The target is a type IV Mrr restriction endonuclease domain-containing protein from Thermoprotei.

Target sequence: MTTARAIYRGRLLEKRYGVLGKVARRYLEAGLSVELLHPTRHGPIHVIARGNKQVLAIEVADKPGKVGADRVKLLLEKAKLVKAKPVLVLYSEGAFLDEEARKLCEENKVKVKVVKP

Starting minibinder: GYRESLRVIADFRGGRISLKEFAAYALGQISKYPDSFSDDMNEQINNLRIDIADGGISDAEVRRRLKKLLRAAIRALPEENARIFREFLAALQ

In silico complex, binder last:
């Protein structure tokens, strides 16, 4: 069951961080701890989620249009820096992976999730 | 604790909580023992927790995956810790 504390914290994250907060809230309510906008030399990791000795590095695509291989490559580098499994969330109507990005995700075991607003 | 888990099982049997609510609780209890499980099993536990929270998973799939994980937890844990997971599993059958 989702605790009242997790629900309250999730609402605060959504209020403060918008779409990133809404995505983070899903992991928080699943029982994982979350951190937003963790800085790296490749830019911030949108969401880090931790649970069951696993670490997830989550990139959120919140704009319609193509997500290219370069964005996936950056996610892979960010995930490596924090020893995390890479996750890509397609949060926008019309956000999609191009062919090269899709193959790269498959080859590197990037979990791709489609979340509708 | 053990008493809270028995209450959750009763609520599920009584229809007061959904399968997804029951599963989220059960997975949280399994997650107390991550050192007893392989990396693959811990990943599967996390993935099911996340899939339930995401909302795109069917009750049938939740039931199937939860049963599998409960059986694995029962095999991996000493009897004192496995006891409640047998009761979670029985409630699904």
């Amino acid at each position: 069951m989702t605790t009242a504390r997790a629900i309250y914290r999730g609402r605060l994250l959504e209020k403060r961080y918008g779409v990133l907060g809404k995505v983070a809230r899903r992991y928080l309510e699943a029982g994982l701890s979350v951190e937003l906008l963790h800085p790296t030399r490749h830019g911030p990791i949108h969401v880090i989620a931790r649970g069951n000795k696993q670490v997830l590095a989550i990139e959120v695509a919140d704009k319609p249009g193509k997500v290219g291989a370069d964005r996936v490559k950056l996610l892979l580098e960010k995930a490596k820096l924090v020893k995390a499994k890479p996750v890509l969330v397609l949060y926008s109507e019309g956000a999609f992976l191009d062919e090269e990005a899709r193959k790269l995700c498959e080859e590197n075991k990037v979990k791709v999730k489609v979340v509708k607003p | 604790g053990y008493r809270e888990s028995l209450r959750v099982i009763a609520d599920f049997r009584g229809g007061r909580i959904s399968l997804k609510e029951f599963a989220a609780y059960a997975l949280g209890q399994i997650s107390k023992y991550p050192d007893s499980f392989s990396d693959d099993m811990n990943e599967q536990i996390n993935n099911l927790r996340i899939d339930i929270a995401d909302g795109g998973i069917s009750d049938a799939e939740v039931r199937r995956r939860l049963k599998k994980l409960l059986r694995a937890a029962i095999r991996a844990l000493p009897e004192e810790n496995a006891r409640i997971f047998r009761e979670f599993l029985a409630a699904l059958q």

All structures and effects described here come from computational prediction, not from measurement.

## Round 1: positions 17 and 42

What happens when the binder's isoleucine 17 is changed to phenylalanine and asparagine 42 to histidine? The pair is predicted to diminish binding. In the parent sequence, loop residue Ile17 rests against the target's Met1, while Asn42, in helix 3, hydrogen-bonds to the target's Asn52. The variant cannot be placed reliably on the target. Either ring might fit poorly, but their effects cannot be separated.

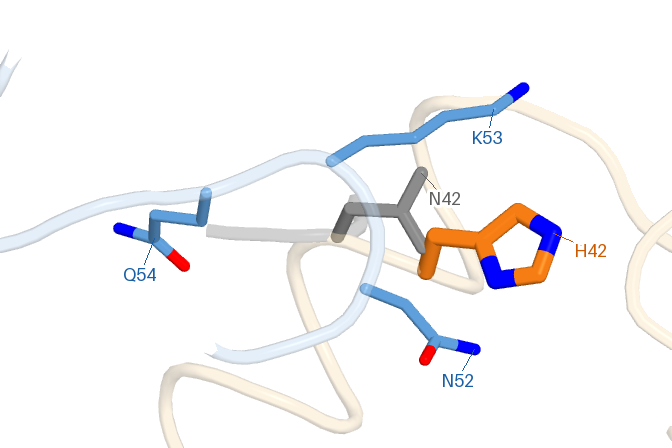
Asparagine 42 to histidine near the target's Asn52, Lys53 and Gln54, with the old side chain gray, the new one orange and target residues blue. Dashes in these pictures mark polar contacts in a single prediction; some don't hold up in repeat predictions, and the text doesn't count them.

## Round 2: positions 45 and 53

How does the binder fare with isoleucine 45 to phenylalanine and alanine 53 to leucine, both in helix 3? It is predicted to bind worse. Ile45 only grazes the target's Asn52, whereas Ala53 sits against Ala30 on a target helix. Both replacements add bulk, so crowding is plausible, though the variant's placement is too uncertain to show it.

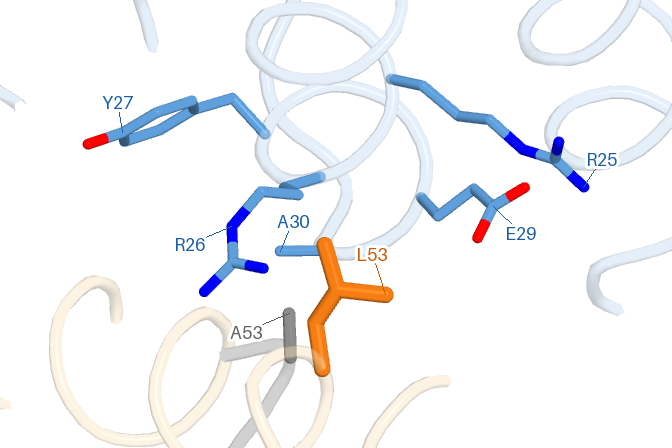
Alanine 53 to leucine beside the target's Arg26, Tyr27, Glu29 and Ala30.

## Round 3: positions 35 and 46

What follows from aspartate 35 to tyrosine together with asparagine 46 to glutamine? The predicted effect is negative. The binder's loop residue Asp35 forms a salt bridge with the target's Lys53, and Asn46 hydrogen-bonds to the backbone of the target's Gly51. Tyrosine removes a charge and glutamine pushes the amide farther out. Either could matter, and no dependable arrangement emerges to tell which.

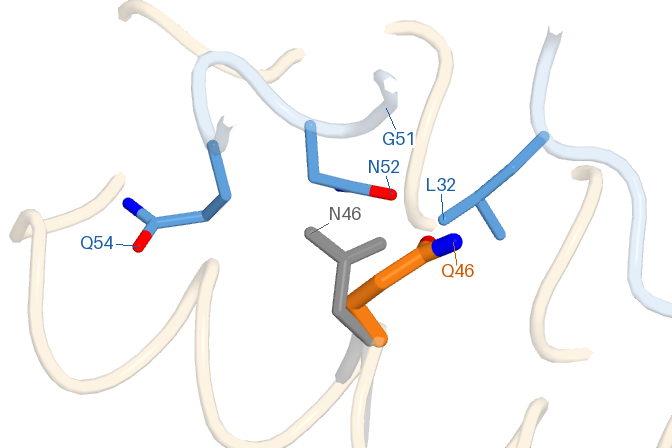
Asparagine 46 to glutamine, overlaid on the parent's pose, near the target's Leu32, Gly51, Asn52 and Gln54.

## Round 4: positions 39 and 53

What do aspartate 39 to glutamate and alanine 53 to valine do together? They are predicted to boost binding greatly. Asp39, in helix 3, hardly reaches the target's Gln54, but the longer Glu39 forms a salt bridge with the target's Lys85. Val53 keeps alanine's contact with Ala30 and extends it to Arg26 and Glu29 on the same target helix. Both gains may contribute, and this variant becomes the parent sequence.

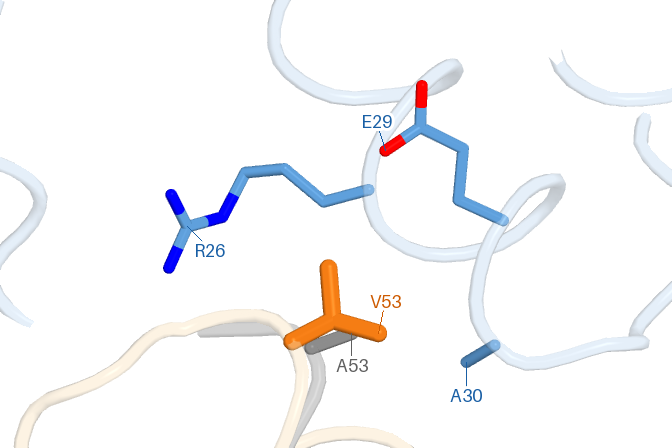
Alanine 53 to valine with the target's Arg26, Glu29 and Ala30.

## Round 5: position 34

What is the effect of proline 34 to tryptophan? The variant is predicted to bind far worse. Pro34 lies in a binder loop, against the target's Asn52 and Lys53. Tryptophan brings a large ring and frees the backbone that proline constrains. The model no longer settles on a complex, so neither explanation can be confirmed.

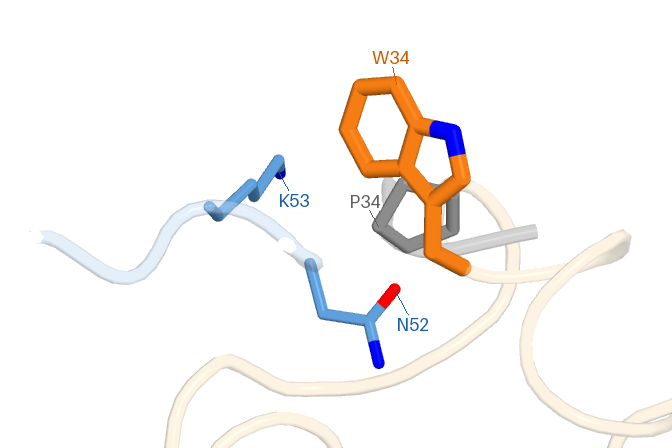
Proline 34 to tryptophan beside the target's Asn52 and Lys53.

## Round 6: position 31

What comes of serine 31 to alanine, in helix 2? The mutation is predicted to be deleterious. Ser31 hydrogen-bonds to Asn52 in a target loop, whereas alanine lacks the hydroxyl and scarcely meets that residue. The binder's Asn42 gains hydrogen bonding to Asn52, but Asn46 and Arg49 lose contacts with it. The hydroxyl seems to help organize this polar cluster.

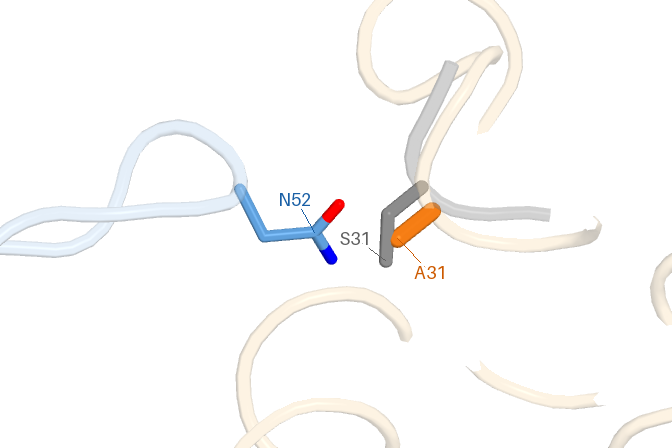
Serine 31 to alanine next to the target's Asn52.

## Round 7: position 47

How does asparagine 47 to aspartate change things? The design is predicted to bind better. Asn47, in helix 3, makes only glancing contact with Lys111 on a target strand. Aspartate is nearly the same shape but carries a negative charge, and it forms a salt bridge there. The binder's Glu43 also pairs with Lys111, so charge matching probably explains the gain. Asp47 joins the parent sequence.

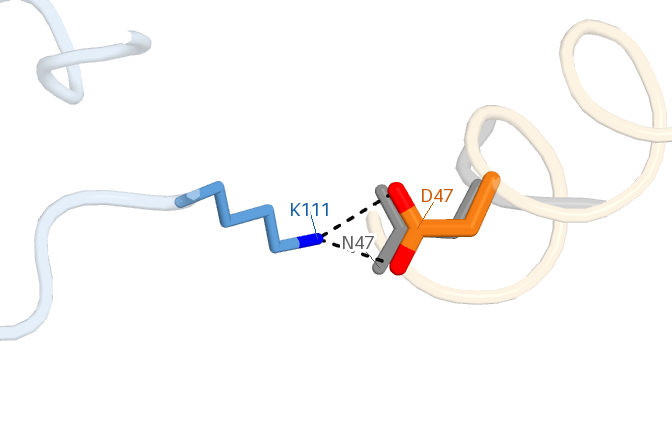
Asparagine 47 to aspartate with the target's Lys111.

## Round 8: positions 34 and 39

What about proline 34 to glutamate combined with glutamate 39 to serine? The combination is predicted to be neutral, and the parent sequence stays. Glu34 still lies against the target's Lys53 but leaves Asn52, and Ser39 gives up the salt bridge to Lys85. New contacts from the binder's Glu43 and Asn46 to the target's Gln54 may compensate. Neither Pro34 nor Glu39 appears indispensable, although opposing effects could be canceling.

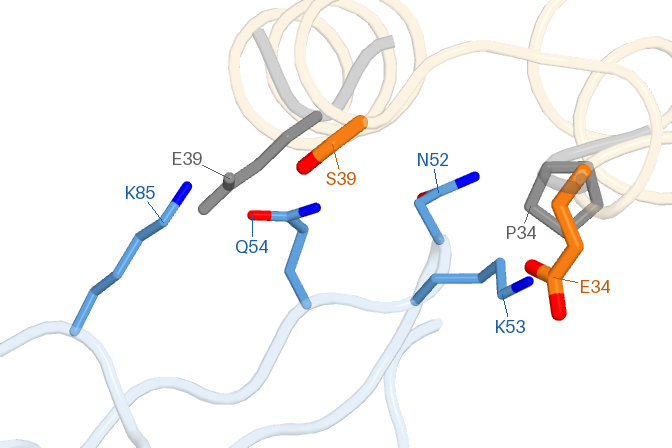
Proline 34 to glutamate and glutamate 39 to serine, with the target's Asn52, Lys53, Gln54 and Lys85.

## Round 9: position 49

What does arginine 49 to tyrosine do? Its predicted effect is strongly negative. From helix 3, Arg49 lies against the target's Ala30 and hydrogen-bonds to its backbone. A stiff aromatic ring probably cannot copy the reach and bonding geometry of arginine, though the variant yields no trustworthy complex to inspect.

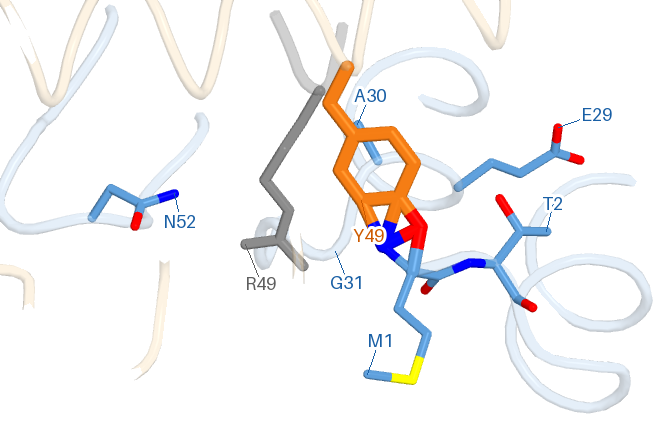
Arginine 49 to tyrosine near the target's Glu29, Ala30, Gly31 and Asn52.

## Round 10: position 43

What results from glutamate 43 to glycine? Predicted binding is essentially unchanged, and the mutation is not kept. Glu43, in helix 3, forms salt bridges with the target's Lys85 and Lys111. Glycine loses these, and the binder's Glu39 also lets go of Lys85. The contacts do not explain this tolerance, although exposed salt bridges often contribute little because water competes for the charges.

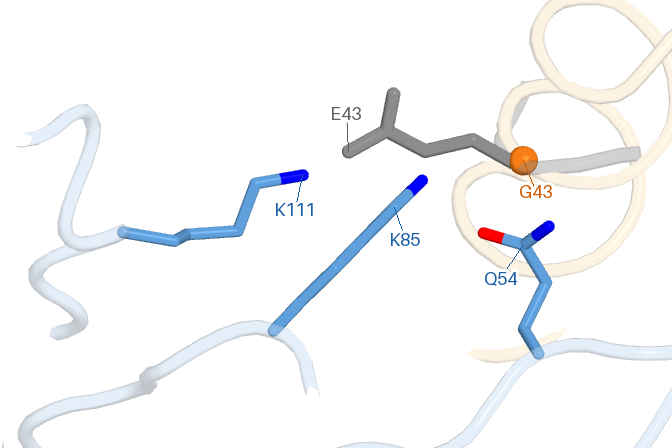
Glutamate 43 to glycine with the target's Gln54, Lys85 and Lys111.

## Round 11: position 31

How does the design respond to serine 31 to leucine? The mutation is predicted to diminish binding sharply. Leucine touches the target's Asn52 but cannot replace serine's hydrogen bond. The binder's Asn46 loses its hold on Asn52, while Asn42 gains hydrogen bonding to it. Together with the alanine result, this suggests that losing the hydroxyl is costly and that nonpolar bulk adds to the cost.

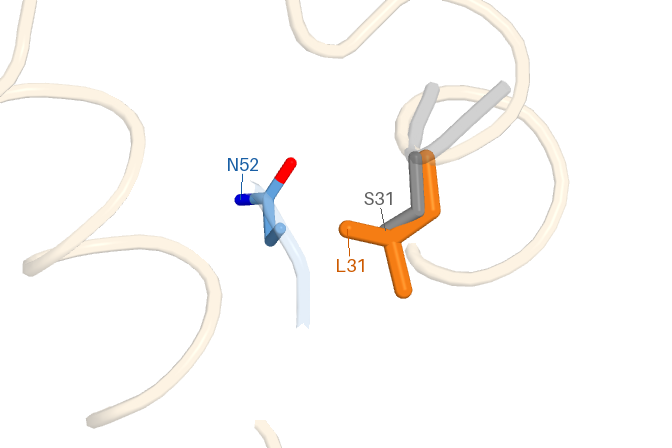
Serine 31 to leucine next to the target's Asn52.

## Round 12: positions 31 and 54

What happens with serine 31 to histidine plus aspartate 54 to threonine? This variant is predicted to bind much worse. In the parent sequence, Ser31 bonds to the target's Asn52, and Asp54, in helix 3, forms salt bridges with the target's Arg26 and Lys113. The new complex is too uncertain to read. Earlier losses at position 31 make histidine a suspect, but threonine could also contribute.

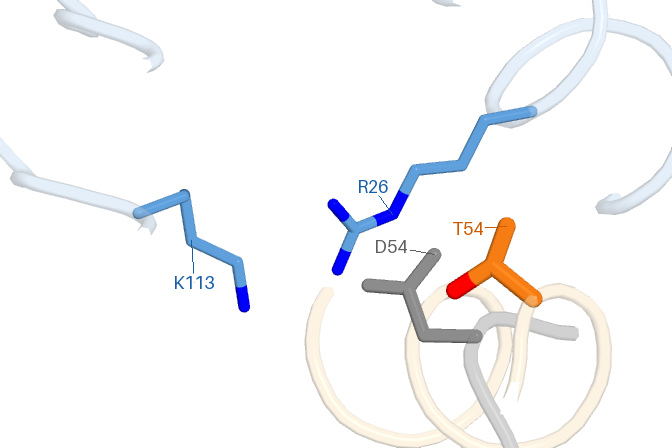
Aspartate 54 to threonine with the target's Arg26 and Lys113.

## Round 13: position 54

What is the effect of aspartate 54 to phenylalanine? It is predicted to be highly beneficial. The salt bridges disappear, and the ring instead nestles against the target's Arg26, Tyr27, Lys113 and Val115, spanning a helix and a strand. Arginine and lysine have long hydrocarbon stems, which can form a nonpolar patch with tyrosine and valine. Covering that patch is probably worth more than pairing with its charges. Phe54 enters the parent sequence.

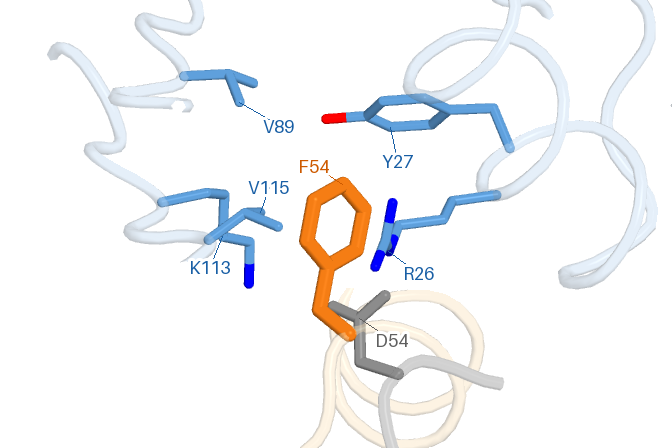
Aspartate 54 to phenylalanine among the target's Arg26, Tyr27, Val89, Lys113 and Val115.

## Round 14: positions 43 and 54

What follows from glutamate 43 to glycine with phenylalanine 54 to histidine? The pair is predicted to bind far worse. His54 touches the same target residues as phenylalanine and adds hydrogen bonds to Arg26 and Tyr27. Gly43 again removes the salt bridges to Lys85 and Lys111, and the binder's Glu39 loses its bonds to Gln54 and Lys85. Since glycine alone was neutral in an earlier parent, the likelier cause is a polar ring on a nonpolar patch, though histidine is not tested alone.

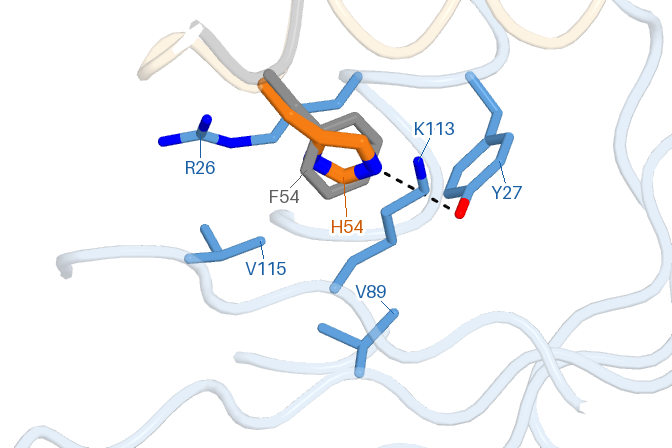
Phenylalanine 54 to histidine among the target's Arg26, Tyr27, Val89, Lys113 and Val115.

## Round 15: position 45

How does isoleucine 45 to valine fare? The predicted effect is negligible, so Ile45 stays. Both side chains merely brush the target's Asn52, and trimming one carbon here probably removes little from the interface.

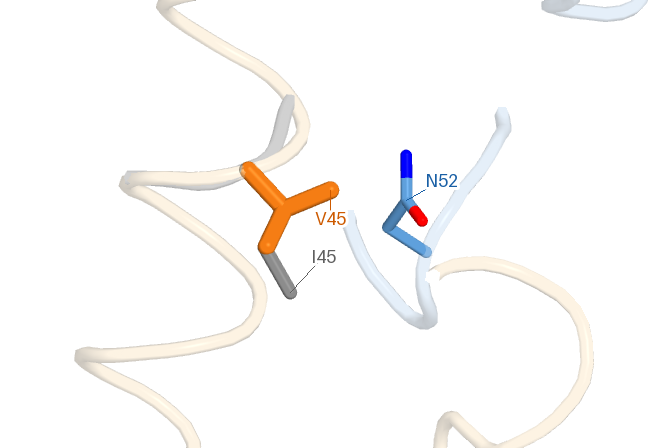
Isoleucine 45 to valine near the target's Asn52.

## Round 16: position 21

What does glutamate 21 to arginine, in helix 2, do? It is predicted to be neutral and is not carried forward. Either residue only skims the target's Met1, so the reversed charge apparently has no partner to attract or repel.

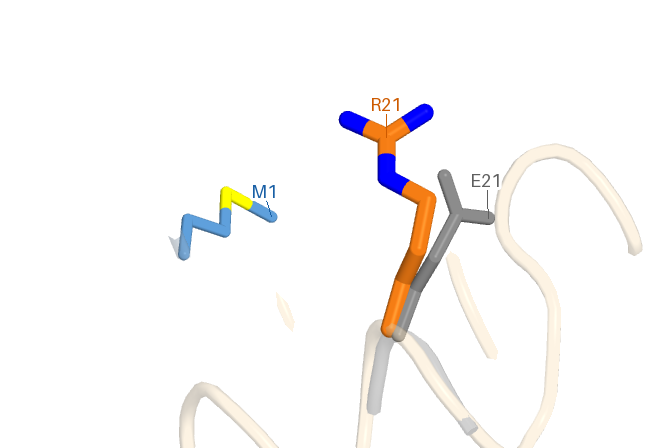
Glutamate 21 to arginine near the target's Met1.

## What the predictions favor

The best design comes from round 13. It carries Glu39, Asp47, Val53 and Phe54, and is predicted to bind far better than the starting minibinder, with a confidently modelled interface.

Final sequence: GYRESLRVIADFRGGRISLKEFAAYALGQISKYPDSFSEDMNEQINDLRIDIVFGGISDAEVRRRLKKLLRAAIRALPEENARIFREFLAALQ

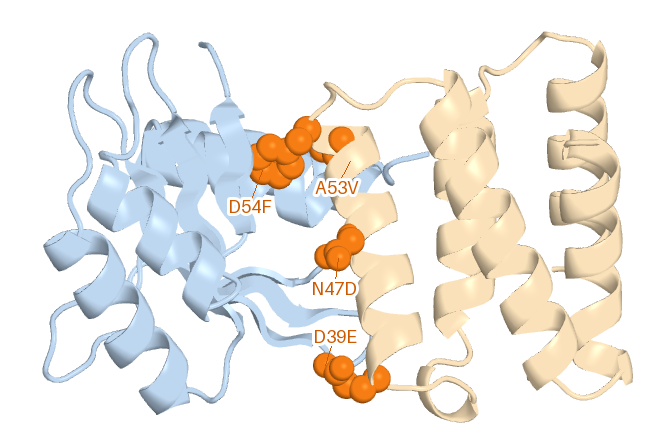
The final complex, with the target pale blue, the binder pale orange and side chains that differ from the start as orange spheres.

Helix 3 carries most of the interface. The predictions favor a nonpolar aromatic ring at binder position 54, against the target's Arg26, Tyr27, Lys113 and Val115. Beside it, Val53 covers the target helix and Ile50 meets Tyr27 and Leu32, although valine's share of the gain is not isolated and Ile50 is never varied.

Acidic residues suit the target's lysines, most clearly Asp47 opposite Lys111, while Glu39 and Glu43 appear more dispensable. The predictions also favor Ser31, with its small hydroxyl side chain bonded to Asn52, and Arg49, which reaches the backbone of Ala30. Positions 21 and 45 tolerate the single changes tried. They argue against nonpolar replacements at 31, tryptophan at 34, tyrosine at 49 and, less certainly, a polar ring at 54.